A nanobody against a DUF3077 protein, substitution by substitution

Our target is a DUF3077 domain-containing protein from Noviherbaspirillum, and the sequence we use may be just one domain of it. The site is a mostly helical surface with a short loop alongside. Everything I say about structures and binding comes from computation, and none of it has been measured.

Here is the target: MTPKQPKPIAELSAEAYRMCIHRIELGMVDTASMDTQQLMHQTIRYAVASAKCQEARQALEQALLDTRLN

And here is the starting nanobody, 124 residues long: EVQLVESGGGLVRAGGSLRLSCAASLRIKGPDYIITGWFRQDPGKEREFVAAIMWSDGSTSYPDSVKGRFTISKDNARNAVYLQMNNLKPEDTAVYYCAVVLIFVGVPLILDYWGQGTQVTVSS

This is the structural model for those sequences.
Amino acid sequence: MTPKQPKPIAELSAEAYRMCIHRIELGMVDTASMDTQQLMHQTIRYAVASAKCQEARQALEQALLDTRLN
Amino acid sequence: EVQLVESGGGLVRAGGSLRLSCAASLRIKGPDYIITGWFRQDPGKEREFVAAIMWSDGSTSYPDSVKGRFTISKDNARNAVYLQMNNLKPEDTAVYYCAVVLIFVGVPLILDYWGQGTQVTVSS
Repeated sequence: MTPKQPKPIAELSAEAYRMCIHRIELGMVDTASMDTQQLMHQTIRYAVASAKCQEARQALEQALLDTRLN
Repeated sequence: EVQLVESGGGLVRAGGSLRLSCAASLRIKGPDYIITGWFRQDPGKEREFVAAIMWSDGSTSYPDSVKGRFTISKDNARNAVYLQMNNLKPEDTAVYYCAVVLIFVGVPLILDYWGQGTQVTVSS
């Protein structure tokens, strides 16, 4: 098993930006004209995007804390 | 305020069954739609959709990977949502999370709330 290498701060920052912008975009979609299956689909997309945004932000925050060791 | 309590995880042998529960306490007025979903996640992997139910009409949705094996249901009297998992396989091993999503049409606003997760381990 190869040891894991930490991601660069720049990569983590870009990932957090990308994931959290996607969440915002999904939250701005107009739901007024959606039927039940469309609402279910939008909800699933939003929930996954929200989880990814949170995870990416947490990974970035942890990496920034770790850089204090230099 | 939304509070979620998950239960029912554990260790089972392949081919076995488990029933997960998600009890929700909702103190928020006025969402147009409320949807509860189950998601699962292995360490280092993306959180994967497993099942969802619309509170208003009981409509459900499943990905192909669990169709025919997993069933989501709601007990309106207890305000609880269940995930019945049958014919479990080792690849179903994961932490399972419930989430409640509130939709406010016209605002627009979507709010999501998550439980702490419950471990499901399926041994071969």

Numbering runs sequentially along each chain, without an antibody scheme. The site covers the target's helix from Thr36 to Glu55, the loop from Val29 to Ala32, and Arg23, Gly27 and Met28 on the preceding helix. The nanobody meets it with all three CDR loops and a stretch of framework. Each mutant is built on the best design so far and compared with it. I'll call that design the baseline.

We begin with D57V+S61D+I103V, which is predicted to have no real effect on binding. In the binder's CDR2, position 57 gives up its hydrogen bond to the target's Thr36, while the new Asp61 makes one to the target's His41. In CDR3, Val103 keeps the contact with the target's Thr31 and adds Leu39. Gains and losses may simply cancel, and the baseline stays.

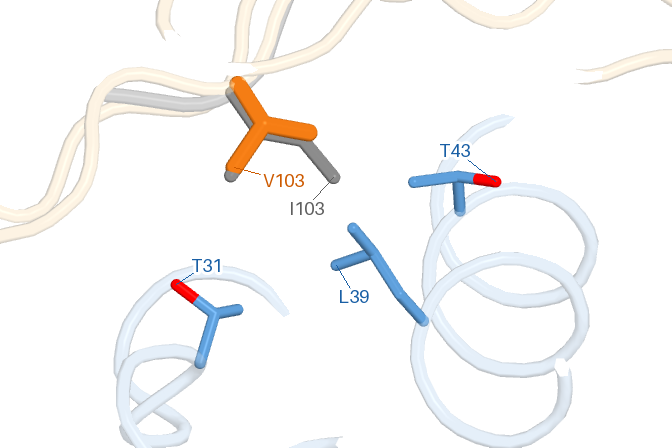
I103V beside the target's Thr31, Leu39 and Thr43, with the old side chain gray, the new one orange and target residues blue. Each close-up shows one of several predicted models, with close polar atoms joined by dashes; the text counts only contacts that most of the models share.

Relative to the baseline, M54L gives a roughly equivalent predicted binder. In CDR2, Met54 rests against the target's Leu39 and Met40, whereas the shorter leucine only grazes them. The binder's Ile35 and Ile103 pick up Leu39, perhaps compensating, with Ile103 leaving the target's Thr31. We keep the starting design.

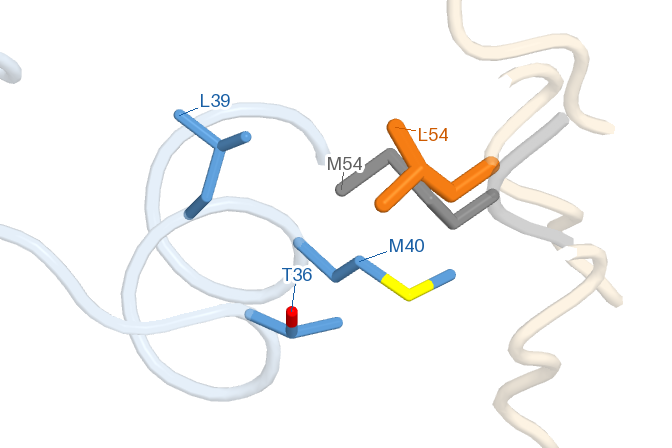
M54L with the target's Thr36, Leu39 and Met40.

Now look at D57F+I103R+I110E, where the predicted call is much reduced binding. No reliable complex emerges, so I have only the old contacts to go on. The binder's Asp57 hydrogen-bonds to the target's Thr36, Ile103 lies on Thr31 and Ile110 on Tyr46. Charging those CDR3 isoleucines could be costly on an uncharged surface, but we cannot separate that from the change at 57.

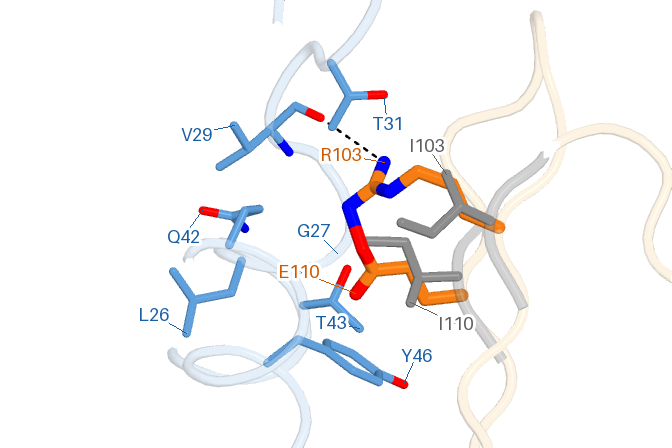
I110E and I103R near the target's Thr31, Thr43 and Tyr46.

I53F+I103M+D112E is predicted to weaken binding greatly, again without a trustworthy pose. In the baseline, the binder's Ile53 only brushes the target's Met40, and Ile103 contacts Thr31. Its Asp112, in CDR3, makes a salt bridge to the target's Arg23, hydrogen-bonds to Ser50 and leans on Tyr46. Glutamate keeps the charge but may reach too far, although either of the other substitutions could be responsible.

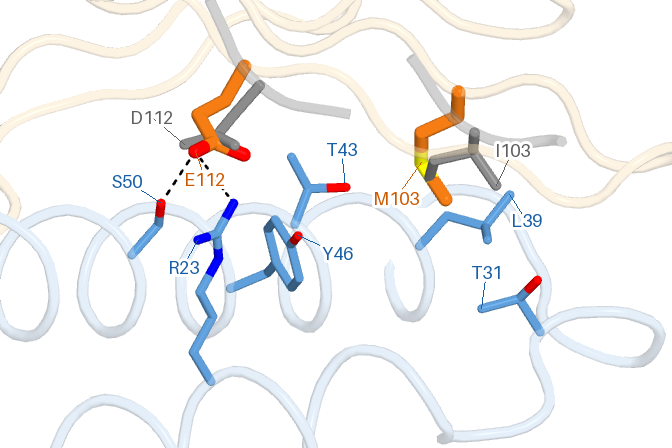
D112E and I103M with the target's Arg23, Thr31, Tyr46 and Ser50.

Against the baseline, I53E+T60I+D112S makes a poorer predicted binder. The binder's positions 53 and 60 stay at the fringe, near the target's Met40. Ser112 still reaches the target's Tyr46 and Ser50, but a neutral side chain cannot form the salt bridge to Arg23. That loss may contribute, as may the framework's Phe39 slipping off the target's Val48.

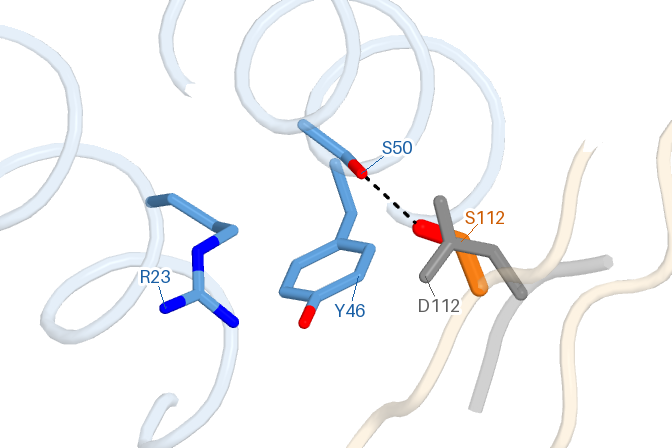
D112S with the target's Arg23, Tyr46 and Ser50.

For M54L+V101I+V105P, the prediction is sharply reduced binding. The binder's Leu54 trades the target's Leu39 and Met40 for Thr36. In CDR3, Ile101 adds the target's Ala47 to Thr43, and Pro105 stays on Ala32. These contacts don't explain so large a drop. Proline might constrain the loop unfavorably, but it is not tested alone.

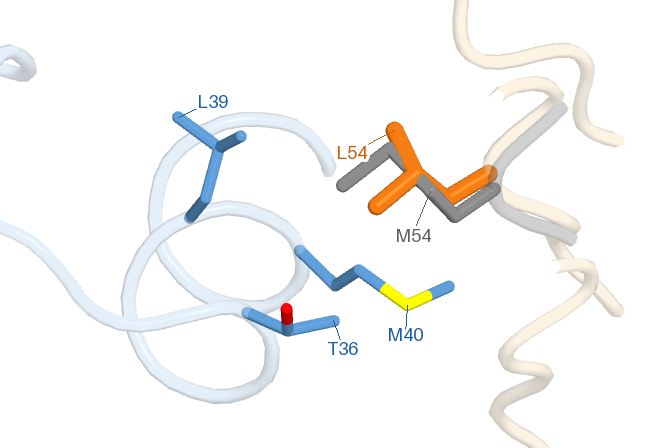
M54L beside the target's Thr36, Leu39 and Met40.

Y33K+M54L+L109R improves predicted binding and becomes the baseline. In CDR1, Lys33 lies against the target's Leu39 as the tyrosine did, presumably through its hydrocarbon stem. Leu54 makes only glancing contact, and the binder's Ile35 and Ile103 again take up Leu39. Position 109, in CDR3, has no lasting contact before or after. Since M54L alone is neutral, the gain probably involves the new charged residues, though the contacts don't show how.

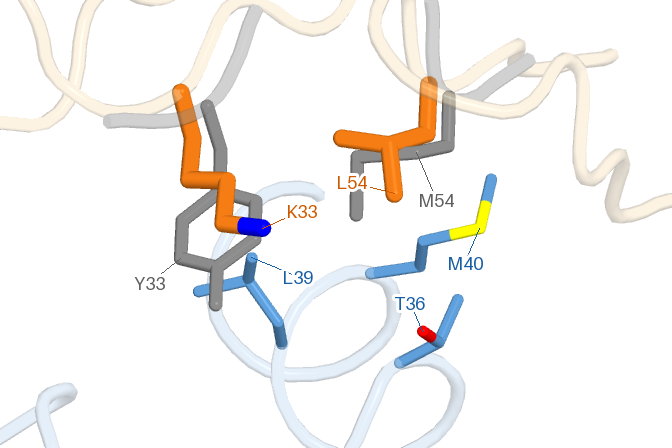
M54L and Y33K with the target's Thr36, Leu39 and Met40.

Relative to that design, V105H+I110M+D112L gives a better predicted binder, and we carry all three forward. The binder's His105 takes over the contact with the target's Ala32. Flexible Met110 spans the target's Thr43 and Tyr46, though the isoleucine's backbone hydrogen bond to Tyr46 is gone. Leu112 exchanges the bonds to the target's Arg23 and Ser50 for nonpolar contact with Tyr46 and Ala47. The set helps, but that needn't mean each member does.

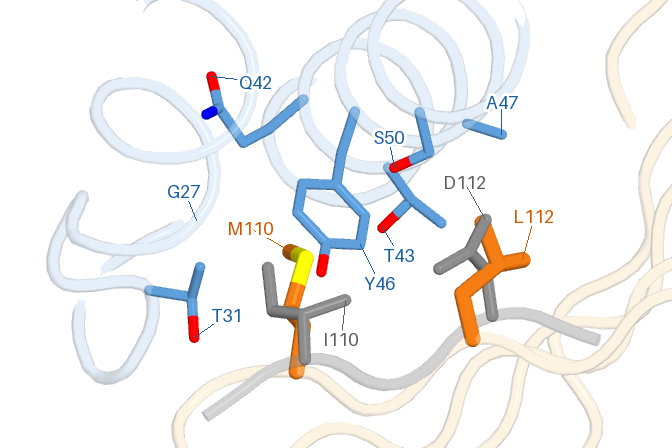
I110M and D112L with the target's Thr43, Tyr46, Ala47 and Ser50.

Take I103L+H105L+L112Y, where the predicted call is heavily reduced binding. The binder's Leu103 stays on the target's Leu39, but Leu105 lets go of Ala32. Tyr112 leaves the target's Ala47 and lies across Arg23, Tyr46 and Ser50. The framework actually gains contacts with the target's Val48 and Glu55. A crowded ring at 112 or a loosened CDR3 could outweigh those gains, so the baseline holds.

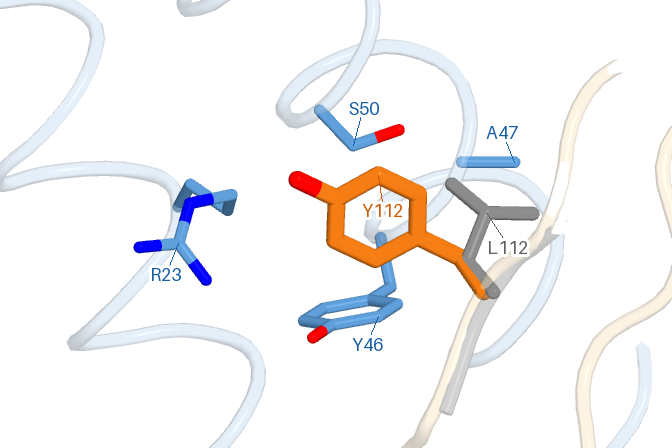
L112Y with the target's Arg23, Tyr46, Ala47 and Ser50.

S59R+T60V+V101L weakens binding in the prediction. In CDR2, the long Arg59 settles on the target's Thr36 and Met40, which serine hardly reaches, while position 60 stays peripheral. The binder's Leu101 keeps the contact with the target's Thr43. Nothing obvious is lost, so the contacts leave this result unexplained.

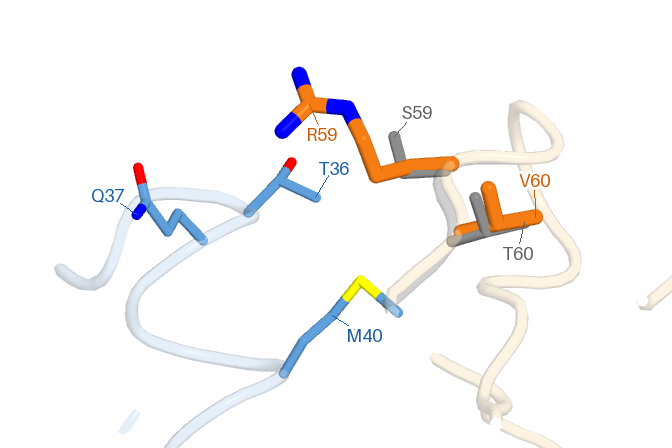
S59R and T60V near the target's Thr36, Gln37 and Met40.

Compared with the baseline, L111I leaves an essentially equivalent predicted binder. Neither side chain at this CDR3 position makes sustained contact with the target, so exchanging one isomer for another plausibly matters little. We stay with leucine.

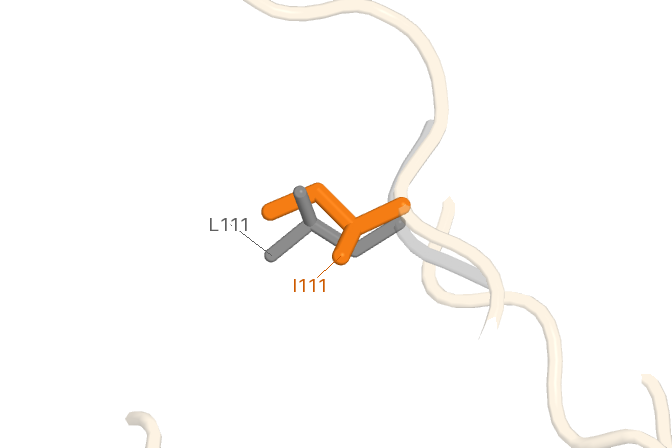
L111I, with no target residue close enough to be drawn.

For K33H, the computed verdict is little change in binding. Histidine lies on the target's Leu39 just as lysine does, and the binder's Ile103 regains the target's Thr31. Tyrosine, lysine and histidine all reach Leu39, which suggests that this contact is undemanding. Lysine stays.

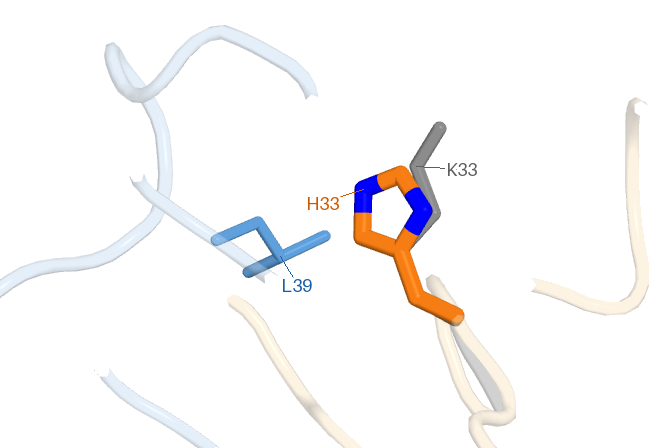
K33H beside the target's Leu39.

L112D improves predicted binding and gives us a new baseline. Where leucine offers only nonpolar contact with the target's Tyr46 and Ala47, aspartate restores the salt bridge to Arg23 and hydrogen-bonds to Tyr46 and Ser50. The binder's Val101, Ile103 and Phe39 also gain contacts with the target's Tyr46, Thr43 and Val48, respectively. Here we have a single substitution, so the credit is clear: a short acid seems to suit this polar patch. The earlier gain that included D112L probably came from positions 105 and 110, one or both, despite the leucine.

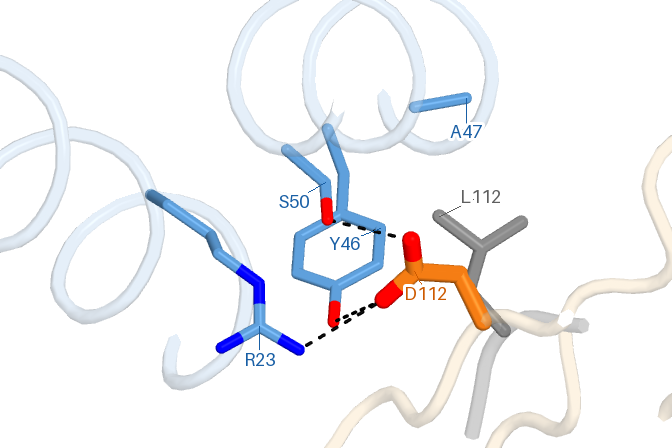
L112D with the target's Arg23, Tyr46, Ala47 and Ser50.

Relative to the new baseline, L54F makes a poorer predicted binder. The ring presses on the target's Thr36, Leu39 and Met40, which leucine only skims. But the binder's Ile35 loses the target's Leu39, His105 loses Ala32, and Pro108 loses Val29. My inference is that a rigid, bulky group here gains local contact by displacing the other loops.

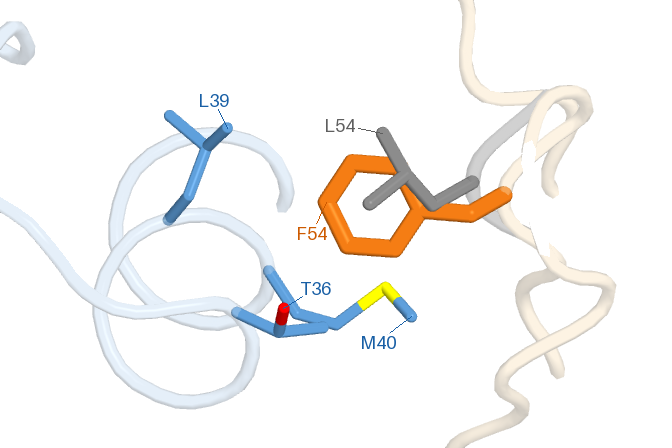
L54F with the target's Thr36, Leu39 and Met40.

With I35T+S59V+L111I, the predicted call is reduced binding. In CDR1, Ile35 covers the target's Leu39, Met40 and Thr43, while the smaller, polar threonine keeps only Thr43. The binder's Val59 reaches the target's Thr36 and position 111 remains marginal, but Ser61 and Pro108 lose contacts. L111I was neutral alone, so uncovering the hydrophobic patch is a likely cause, though S59V may share the blame.

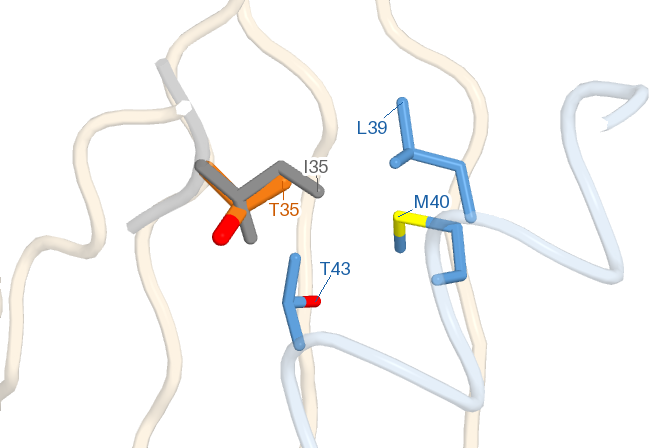
I35T with the target's Leu39, Met40 and Thr43.

S59V+S61N+D112T is also expected to weaken binding. The binder's Val59 meets the target's Thr36, and Asn61 adds a hydrogen bond to Gln37 while staying on Met40. Thr112 touches the target's Tyr46, Ala47 and Ser50, but without aspartate's salt bridge or hydrogen bonds, and other CDR3 contacts fall away. That fits a preference for aspartate, although this mutant doesn't isolate it.

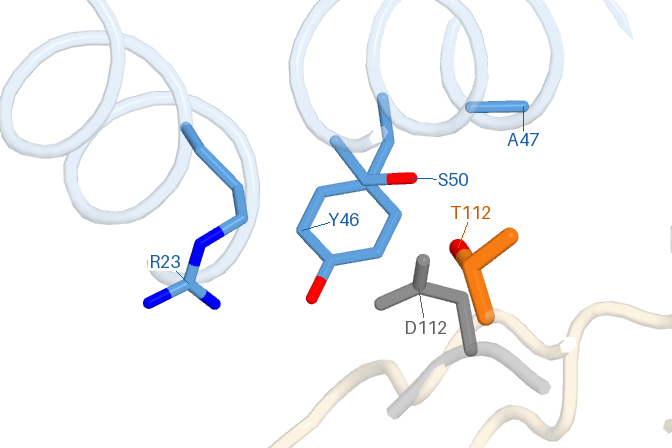
D112T with the target's Arg23, Tyr46, Ala47 and Ser50.

Against the baseline, V101I+H105V+L111I yields a comparable predicted binder, and we don't adopt it. The binder's Ile101 adds the target's Ala47 to Thr43 and Tyr46, Val105 holds Ala32 as histidine does, and position 111 still just brushes Tyr46. With valine back at 105 at no evident cost, Met110 looks the likelier source of the earlier gain, though it is never tested alone.

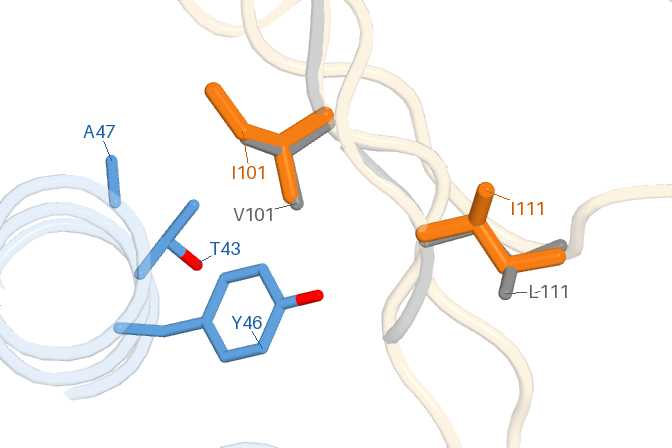
V101I and L111I near the target's Thr43, Tyr46 and Ala47.

Look at I35Y+L54Y+M110Q, and the prediction is severely reduced binding, with no dependable pose. It puts large rings at the binder's positions 35 and 54, both facing the target's Leu39 and Met40, where phenylalanine at 54 is already unfavorable. It also replaces Met110, which in the baseline lies on the target's Gly27, Thr43 and Tyr46 and makes backbone hydrogen bonds to Gly27 and Tyr46. Crowding and added polarity are both plausible causes.

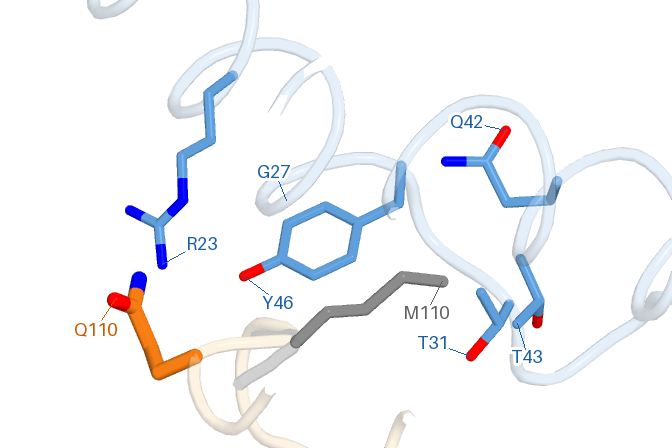
M110Q with the target's Gly27, Thr43 and Tyr46.

The best design overall is therefore the baseline we reach with L112D. It differs from the start by Y33K+M54L+V105H+L109R+I110M, with the original Asp112 back in place. Its modelled interface is confident, and its predicted binding is far better than that of the starting nanobody.

Here is its sequence: EVQLVESGGGLVRAGGSLRLSCAASLRIKGPDKIITGWFRQDPGKEREFVAAILWSDGSTSYPDSVKGRFTISKDNARNAVYLQMNNLKPEDTAVYYCAVVLIFHGVPRMLDYWGQGTQVTVSS

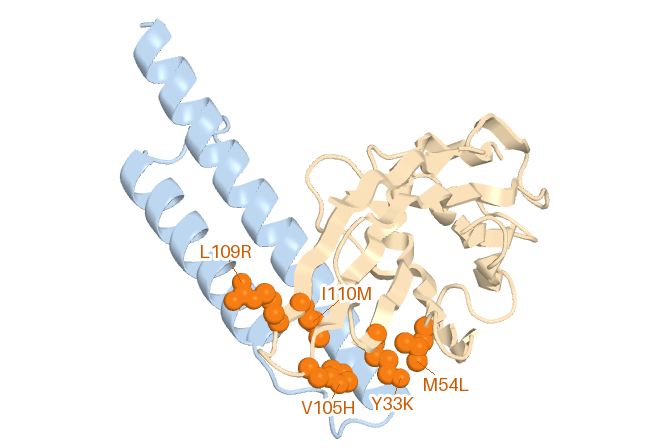
The whole final complex, with the target pale blue, the binder pale orange and the side chains that differ from the start as orange spheres.

So what does this target want? The predictions favor aspartate at the binder's position 112, facing the target's Arg23, Tyr46 and Ser50. They favor moderately sized hydrophobic side chains along the helix: the binder's Ile35, Val101, Ile103 and Met110 cover the target's Leu39, Met40, Thr43 and Tyr46. The binder's Pro108, and histidine or valine at 105, hold the target's loop. Lysine or histidine serves at binder position 33, and leucine or methionine at 54.

The framework contacts are never varied, so their importance is inferred from the model. There, the binder's aromatic Phe39, Phe49 and Trp114 cover the target's Ile44, Ala47, Val48 and Ala51. The binder's Glu46 pairs with the target's Lys52, and its Gln41 and Arg47 with the target's Glu55.

The predictions argue most directly against an aromatic ring at binder position 54 and against giving up Asp112. On weaker evidence, from combined substitutions, they also disfavor polar or bulky replacements for Ile35, charged or polar side chains at 103 and 110, and proline at 105. And an added contact is not enough on its own, because we have to ask what it displaces.